# Substitutions in an antibody Fv against translation initiation factor IF-1

Target, bacterial translation initiation factor IF-1: MADTEKLKMLGKIVEVLQGGNFRVQLENGITIMSHVSGKMRVNKINILPGDTVDVELSPYDLTRGRITYRHRDN

Starting Fv, with each chain numbered sequentially: VH: QVQLVQSGAEVKKPGASVKVSCKASGYTLTHHPMHWVRQAPGQGLEWMGRIIPGLDATKYAPRLQDRVTMTRDTSTSTVYMELSSLRSEDTAVYYCARLDLFSLDYWGQGTTVTVSS VL: DVVMTQSPLSLPVTLGQPASISCKSSQSLLDEGGMILLNWFQQRPGQSPRRLIYWASTRASGVPDRFSGSGSGTDFTLKISRVEAEDVGVYYCMQSLQEPYTFGQGTRLEIK

Structure prediction before any mutation:
Amino acid sequence: MADTEKLKMLGKIVEVLQGGNFRVQLENGITIMSHVSGKMRVNKINILPGDTVDVELSPYDLTRGRITYRHRDN
Amino acid sequence: QVQLVQSGAEVKKPGASVKVSCKASGYTLTHHPMHWVRQAPGQGLEWMGRIIPGLDATKYAPRLQDRVTMTRDTSTSTVYMELSSLRSEDTAVYYCARLDLFSLDYWGQGTTVTVSS
Amino acid sequence: DVVMTQSPLSLPVTLGQPASISCKSSQSLLDEGGMILLNWFQQRPGQSPRRLIYWASTRASGVPDRFSGSGSGTDFTLKISRVEAEDVGVYYCMQSLQEPYTFGQGTRLEIK
């Protein structure tokens, strides 16, 4: 149940915010605030404006997201 | 710059419906949720619900869920709030407000709706 | 629903003096990303609400630095370091952690 309820979407980092949060423009056009996953924080993945990321969205609130992967090219 | 311009004041009888418009400019409507908040005379603020215009996805306050409908027209950059089966306690100023960073950063000028017999 | 409780509800203040408004939530407003989703609004007489503070302590653009927000968990404070005549109005806290968003009752600030 939980695995099938997660939505994944590409996004582009618009702005680095405080506390490890980011303004992300999703591919569907919506701008959200997102934080990084614990894995990415432990692995010290550096995220900058313009990076393309994978975002995991709540199916119950499509404005809440968690960044789970950073794509290394453009 | 972001601006939210609402339709004019309305006077309604009990049992009627009202539809308030909120036209957005200075940003792309589909990029942000739009919330509706009302304020009865001399009272505080009450959240009514929100629409995500890019997805046409809505959520309403439980107290109003059976009477409120929110829609949008992306071609005119406008959202609408309709409240049906009006009662005197629905007399209020109705505001649209844009969500950004889980905060309501820009507000419309308000639309006064008066419900009287 | 998250209940927001403000005190005082009426706040007469002498020009140039500090003012402090308390807001308490019925549960923590900390989100998954570590941000505190507590907002402060000012509503001047006859006007729409205006955002002052978001994330408990971040001042919105164009808001004078005499306004500051603080707090964590369930207890929050809005402070005005030196009240000016233009600060007259009603101040509301709001939580945006979960829908329905809920407001405090409002604090009416008046110059005595």

All structures and outcomes were computed predictions, with nothing measured in a lab.

## Heavy Asp100Leu

Heavy Asp100Leu ranked far lower than the starting baseline. This CDR-H3 aspartate had formed a salt bridge with target Arg23, which leucine cannot do. The variant could not be placed reliably on the target, so the missing charge was a likely cause, though only an inferred one.

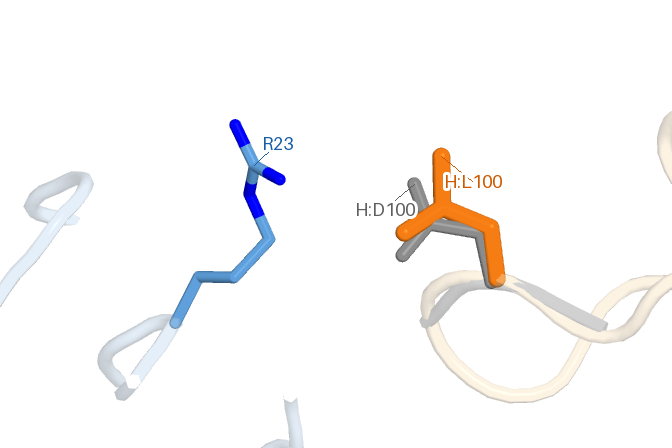
Heavy Asp100Leu, with the old side chain in gray, the new one in orange and target Arg23 in blue. Only one of the repeated predictions is pictured each time, with dashes for its possible hydrogen bonds; the text goes by what most predictions agree on, which may be fewer bonds.

## Heavy Ile52Leu and Leu55Phe

Together, heavy Ile52Leu and Leu55Phe were predicted to weaken binding. In CDR-H2, position 52 moved from target Ile30 to Leu62 and Thr63, while position 55 kept target Ile30 and Leu62 and added Met9. Among other shifts, heavy His31 traded its hydrogen bond with target Gln25 for one to the backbone of target Gly29. Neither substitution could be blamed individually.

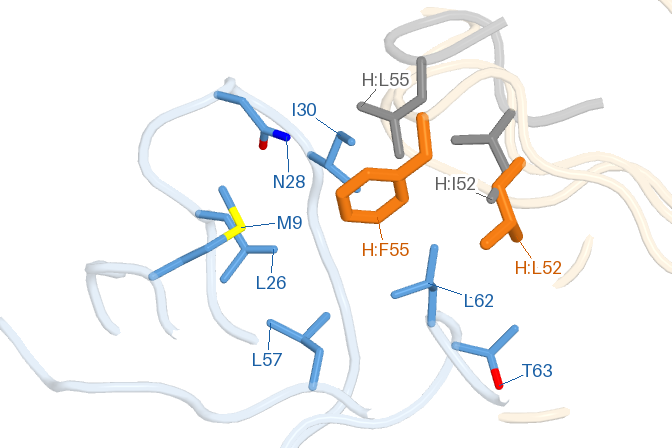
Heavy Ile52Leu and Leu55Phe near target Met9, Ile30, Leu62 and Thr63.

## Heavy Phe102Met

The modelled interaction got stronger with heavy Phe102Met, which entered the baseline. Methionine kept this CDR-H3 position against target Met33 and Arg64 and also reached Thr63. Heavy Ile52 picked up target Leu62, and heavy Leu99 met target Thr63. A flexible hydrophobic chain may have fitted this surface better than a rigid ring.

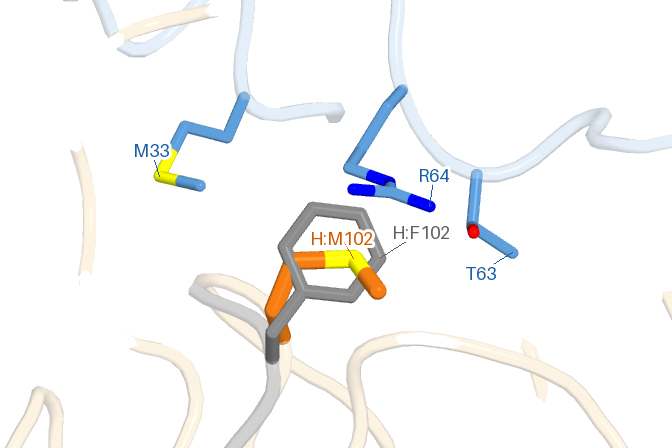
Heavy Phe102Met with target Met33, Thr63 and Arg64.

## Heavy Asp100Glu

Heavy Asp100Glu underperformed the new baseline in silico. Both acids formed the salt bridge with target Arg23, so the contacts did not explain the drop. Glutamate's extra methylene may have made the geometry less favorable.

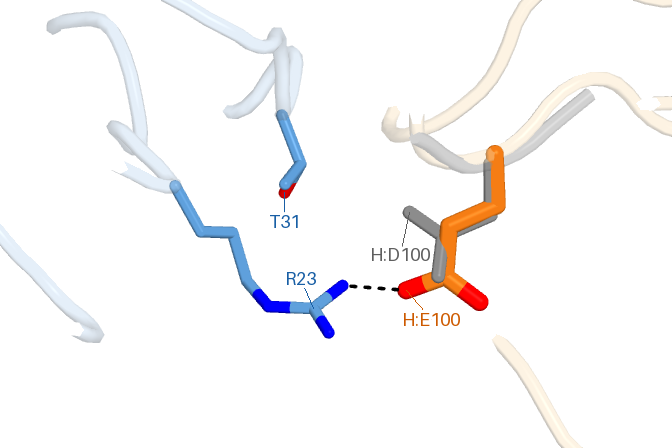
Heavy Asp100Glu beside target Arg23 and Thr31.

## Heavy His32Asp

In CDR-H1, heavy His32Asp was predicted to destabilize the complex. Histidine had rested against target Thr31, which the shorter aspartate hardly reached. Losing that packing probably mattered, and the new charge found no salt bridge in return.

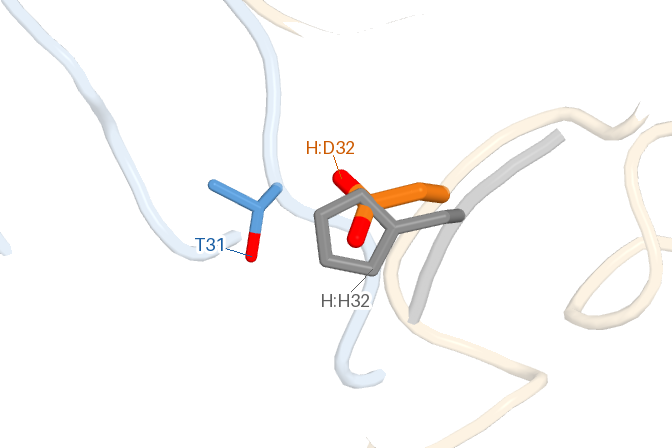
Heavy His32Asp next to target Thr31.

## Heavy Leu101Ile and light Gly33Leu

Combining heavy Leu101Ile with light Gly33Leu made the modelled interaction much weaker. Isoleucine kept the CDR-H3 contact with target Arg23 and added Met33. In CDR-L1, glycine's backbone hydrogen bond to target Asn21 gave way to leucine packing against target His35. Heavy His31 also lost its bond to target Gln25, although light Thr58 gained one to target Gln18. Glycine may have allowed a loop shape that leucine disfavors, but the pairing left the cause open.

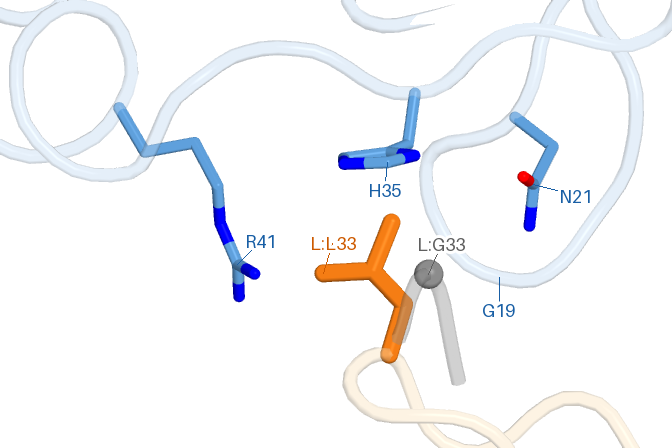
Light Gly33Leu among target Gly19, Asn21, His35 and Arg41.

## Heavy His31Leu

Heavy His31Leu ranked lower. This CDR-H1 position retained its backbone-to-backbone hydrogen bond with target Thr31 but lost its hydrogen bond to target Gln25 and its packing against Gly29. Light Met35 also left target Met33. New contacts from heavy Leu55 to target Asn28 and heavy Leu101 to target Leu17 apparently did not compensate.

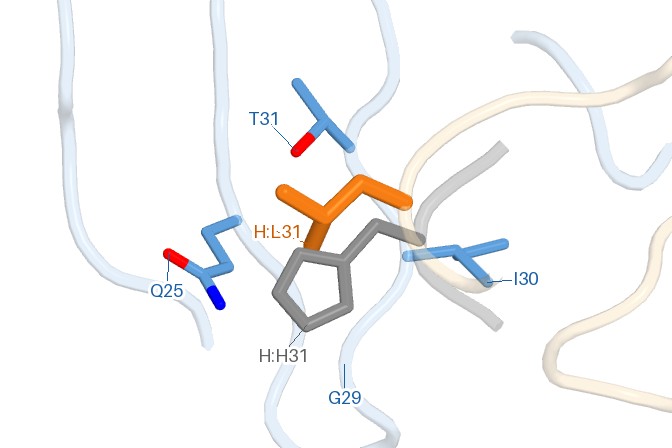
Heavy His31Leu with target Gln25, Gly29, Ile30 and Thr31.

## Heavy Leu101Trp

Heavy Leu101Trp was predicted to weaken binding sharply. Leucine had lain against target Arg23, whereas the variant gave no dependable bound arrangement. The indole may simply have been too large for the space.

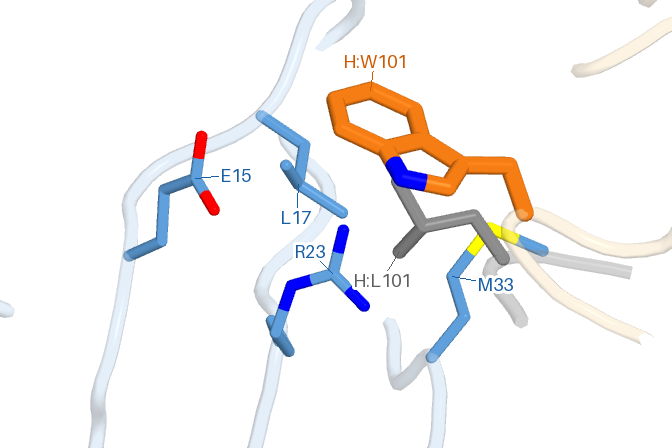
Heavy Leu101Trp near target Glu15, Leu17, Arg23 and Met33.

## Heavy Leu55Ile and light Leu97His

The ranking was essentially unchanged by heavy Leu55Ile with light Leu97His, and neither was kept. Heavy position 55 still touched target Ile30. Light position 97, in CDR-L3, still hydrogen-bonded to target Arg64 through its backbone, which plausibly made the side chain's identity less important.

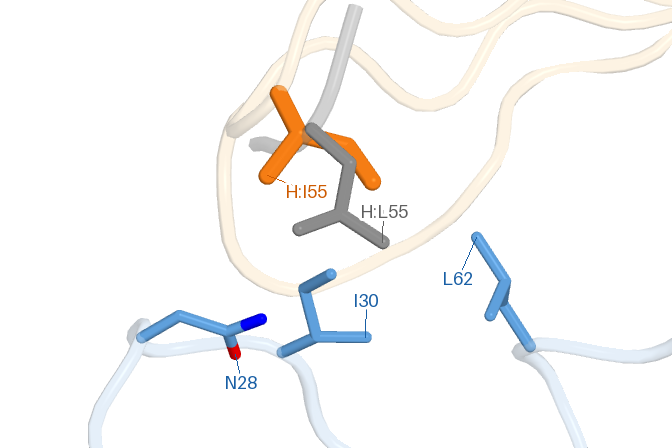
Heavy Leu55Ile beside target Asn28, Ile30 and Leu62.

## Heavy His31Thr and light Leu37Phe

The variant with heavy His31Thr and light Leu37Phe outperformed the baseline in silico, and both were carried forward. In CDR-L1, phenylalanine kept leucine's contact with target Arg64 and added target Met33, which heavy Met102 let go. Aromatic rings often pack well against methionine and arginine.

Threonine kept the backbone bond with target Thr31 but gave up target Gln25 and Gly29, as leucine had there. The added light-chain packing was therefore a plausible explanation, but neither substitution was tested alone.

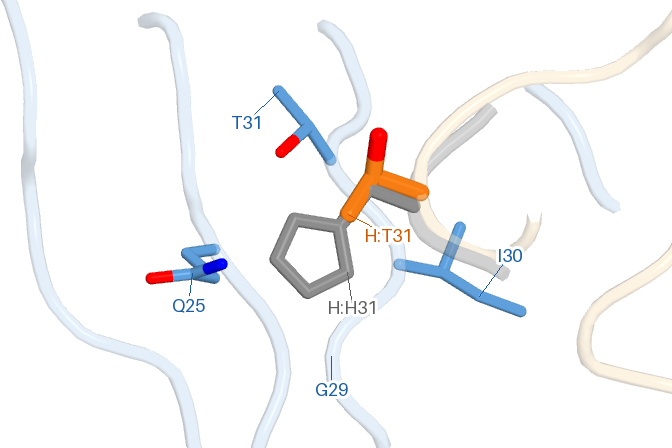
Heavy His31Thr with target Gln25, Gly29, Ile30 and Thr31.

## Light Leu97Phe

Light Leu97Phe ranked about level with the updated baseline and was not adopted. Leucine had no consistent target contact in that background, while phenylalanine showed the backbone hydrogen bond to target Arg64. Again, the side chain seemed to contribute little.

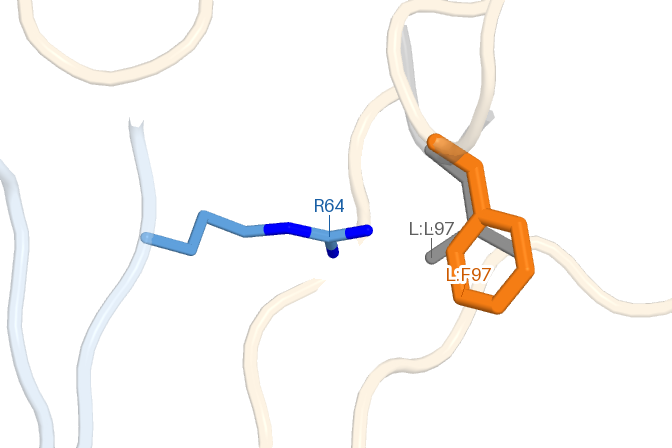
Light Leu97Phe next to target Arg64.

## Heavy Leu101Arg

Heavy Leu101Arg was predicted to destabilize the complex severely. Arginine gained a salt bridge with target Glu15, but in keeping leucine's packing against target Arg23 it brought positive charges together. Repulsion, perhaps with the added length, likely outweighed the new bridge.

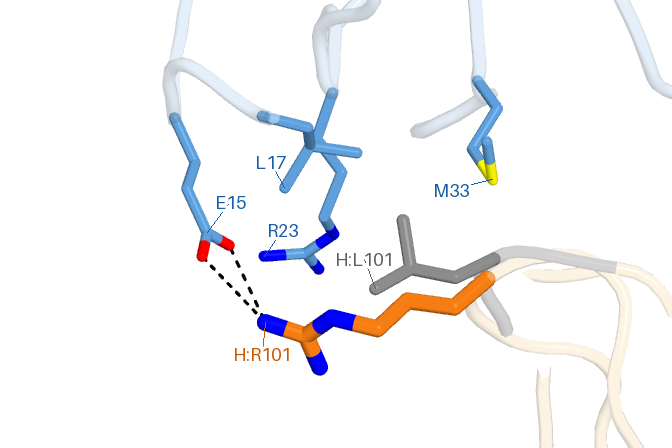
Heavy Leu101Arg among target Glu15, Leu17, Arg23 and Met33.

## Heavy Pro33Phe

Heavy Pro33Phe was predicted to strengthen binding and joined the baseline. The CDR-H1 proline had only grazed target Thr63, while phenylalanine packed against both target Leu62 and Thr63. Heavy Leu99 lost target Thr63, and heavy Leu101 gained target Met33. The ring appeared to fill space that proline had left open.

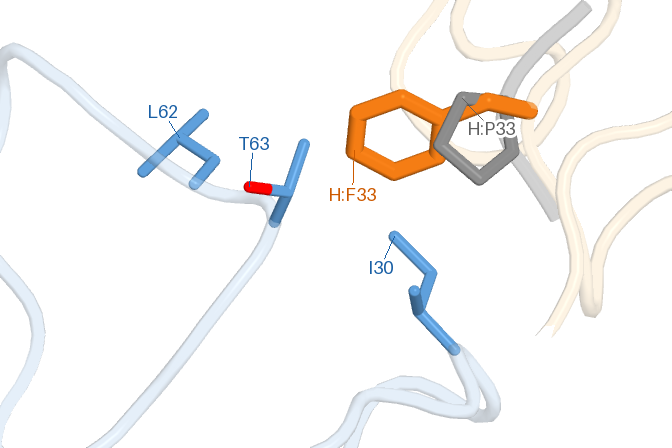
Heavy Pro33Phe with target Ile30, Leu62 and Thr63.

## Heavy Ile52Tyr

With heavy Ile52Tyr, the modelled interaction got weaker. Isoleucine had touched target Leu62; tyrosine instead lay against target Ile30 and hydrogen-bonded to the backbones of target Asn28 and Ile30. Heavy Phe33 and Leu99 gained contacts, but heavy Leu55, heavy Leu101 and light Glu32 lost target Ile30, Met33 and His35, respectively. Accommodating the ring may have cost more than its hydrogen bonds returned.

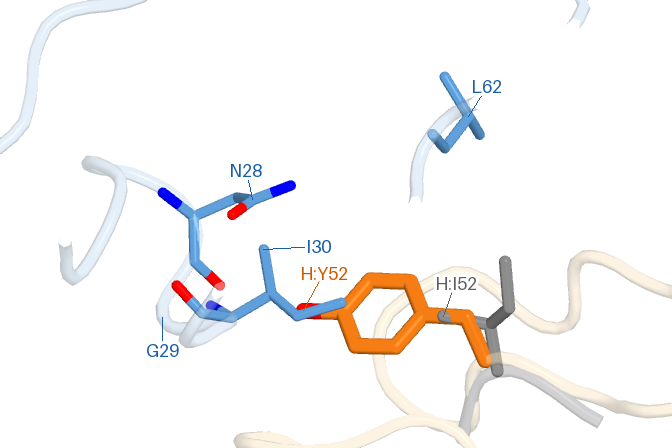
Heavy Ile52Tyr near target Asn28, Gly29, Ile30 and Leu62.

## Heavy Phe33Ser

Heavy Phe33Ser ranked lower. Serine lost target Leu62 and only brushed Thr63, while heavy Leu99 returned to target Thr63 and heavy Leu101 left target Met33. Light Glu99 also came near the like-charged target Asp61. The resemblance to the earlier proline contacts supported the idea that bulk helped here.

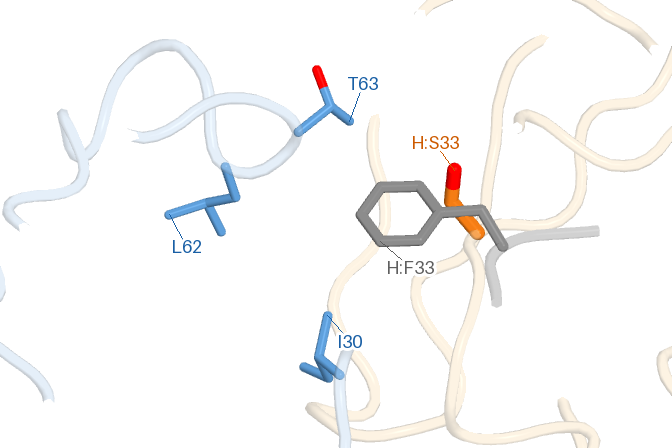
Heavy Phe33Ser with target Ile30, Leu62 and Thr63.

## Light Phe37Gln

Light Phe37Gln underperformed in silico. The ring had packed against target Met33 and Arg64, but glutamine made only glancing contact with Met33. Heavy Met102 lost target Thr63 as heavy Leu99 gained it, light Glu32 left target His35, and light Leu97 lost its backbone bond to target Arg64. This suggested that hydrophobic packing here supported neighboring contacts, though it did not isolate phenylalanine's effect relative to leucine.

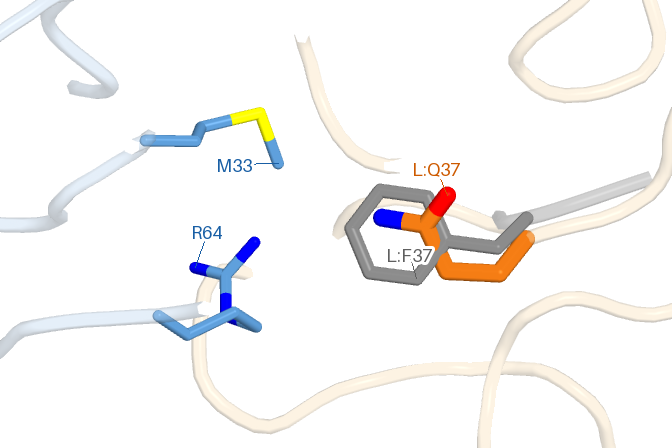
Light Phe37Gln beside target Met33 and Arg64.

## Heavy Asp100Trp

Heavy Asp100Trp ranked far lower. It removed the acid paired with target Arg23 and, like leucine, left the binding arrangement uncertain. The lost charge was the likely shared cause, with bulk a possible further penalty.

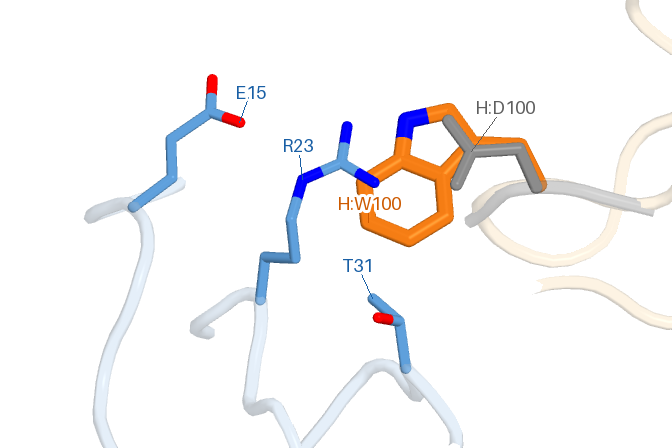
Heavy Asp100Trp laid onto the earlier design's pose, with target Glu15, Arg23 and Thr31.

## Light Glu32Asp

Light Glu32Asp left the modelled interaction about the same, so the baseline stood. The CDR-L1 glutamate had leaned on target His35, which aspartate scarcely reached. That contact seemed to carry little weight.

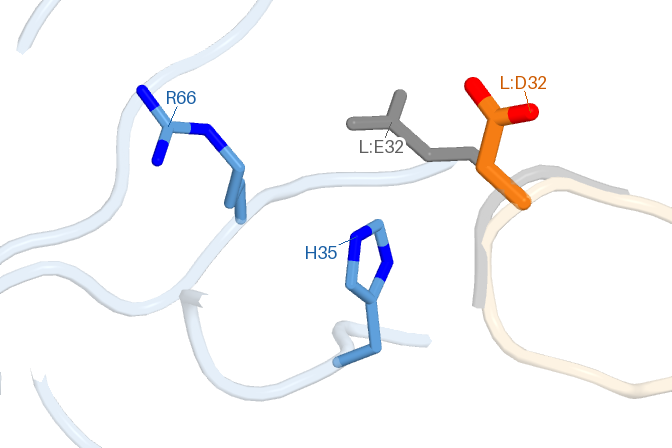
Light Glu32Asp near target His35 and Arg66.

## The final design

The best design carried heavy His31Thr, Pro33Phe and Phe102Met plus light Leu37Phe. It ranked far higher than the start, and its interface was predicted with confidence.

Final Fv: VH: QVQLVQSGAEVKKPGASVKVSCKASGYTLTTHFMHWVRQAPGQGLEWMGRIIPGLDATKYAPRLQDRVTMTRDTSTSTVYMELSSLRSEDTAVYYCARLDLMSLDYWGQGTTVTVSS VL: DVVMTQSPLSLPVTLGQPASISCKSSQSLLDEGGMIFLNWFQQRPGQSPRRLIYWASTRASGVPDRFSGSGSGTDFTLKISRVEAEDVGVYYCMQSLQEPYTFGQGTRLEIK

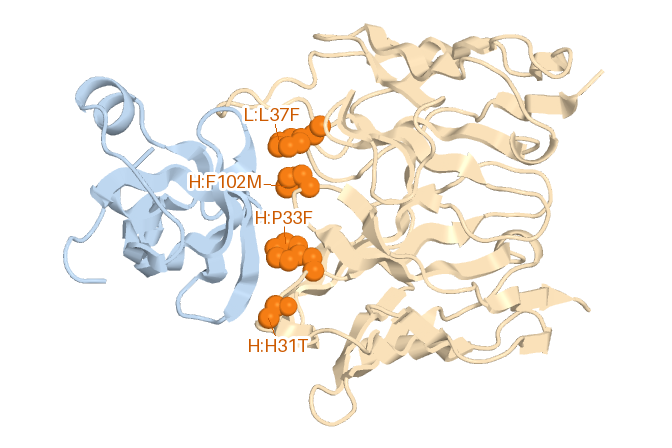
The final complex, with the target in pale blue, the binder in pale orange and side chains changed from the start as orange spheres.

## What the predictions favored against IF-1

The sharpest preferences surrounded target Arg23. The predictions favored aspartate at heavy 100, where even glutamate ranked lower and uncharged replacements ranked far lower. Beside it, they favored a neutral, medium-sized leucine at heavy 101, which ended up against target Leu17, Arg23 and Met33.

Elsewhere they favored well-fitted hydrophobic packing: phenylalanine at heavy 33 against target Leu62 and Thr63, flexible methionine at heavy 102 against target Thr63 and Arg64, and phenylalanine over glutamine at light 37 against target Met33 and Arg64. Aliphatic residues suited CDR-H2, with isoleucine at heavy 52 and leucine or isoleucine at heavy 55.

Heavy Thr31, light Gly33 and light Leu97 supplied backbone hydrogen bonds, and light 32 and 97 tolerated the substitutions tried. Light Asp31 formed a salt bridge with target Arg64, while light Met35 and Trp55 covered target Gln18 and Met33, but these positions were never varied.

The predictions argued against tryptophan or a positive charge at heavy 101, tyrosine at heavy 52, leucine at heavy 31, and small polar replacements at heavy 32 or 33. More tentatively, they favored leaving light Gly33 alone. A new hydrogen bond or salt bridge was not enough when it came with lost packing or a nearby like charge.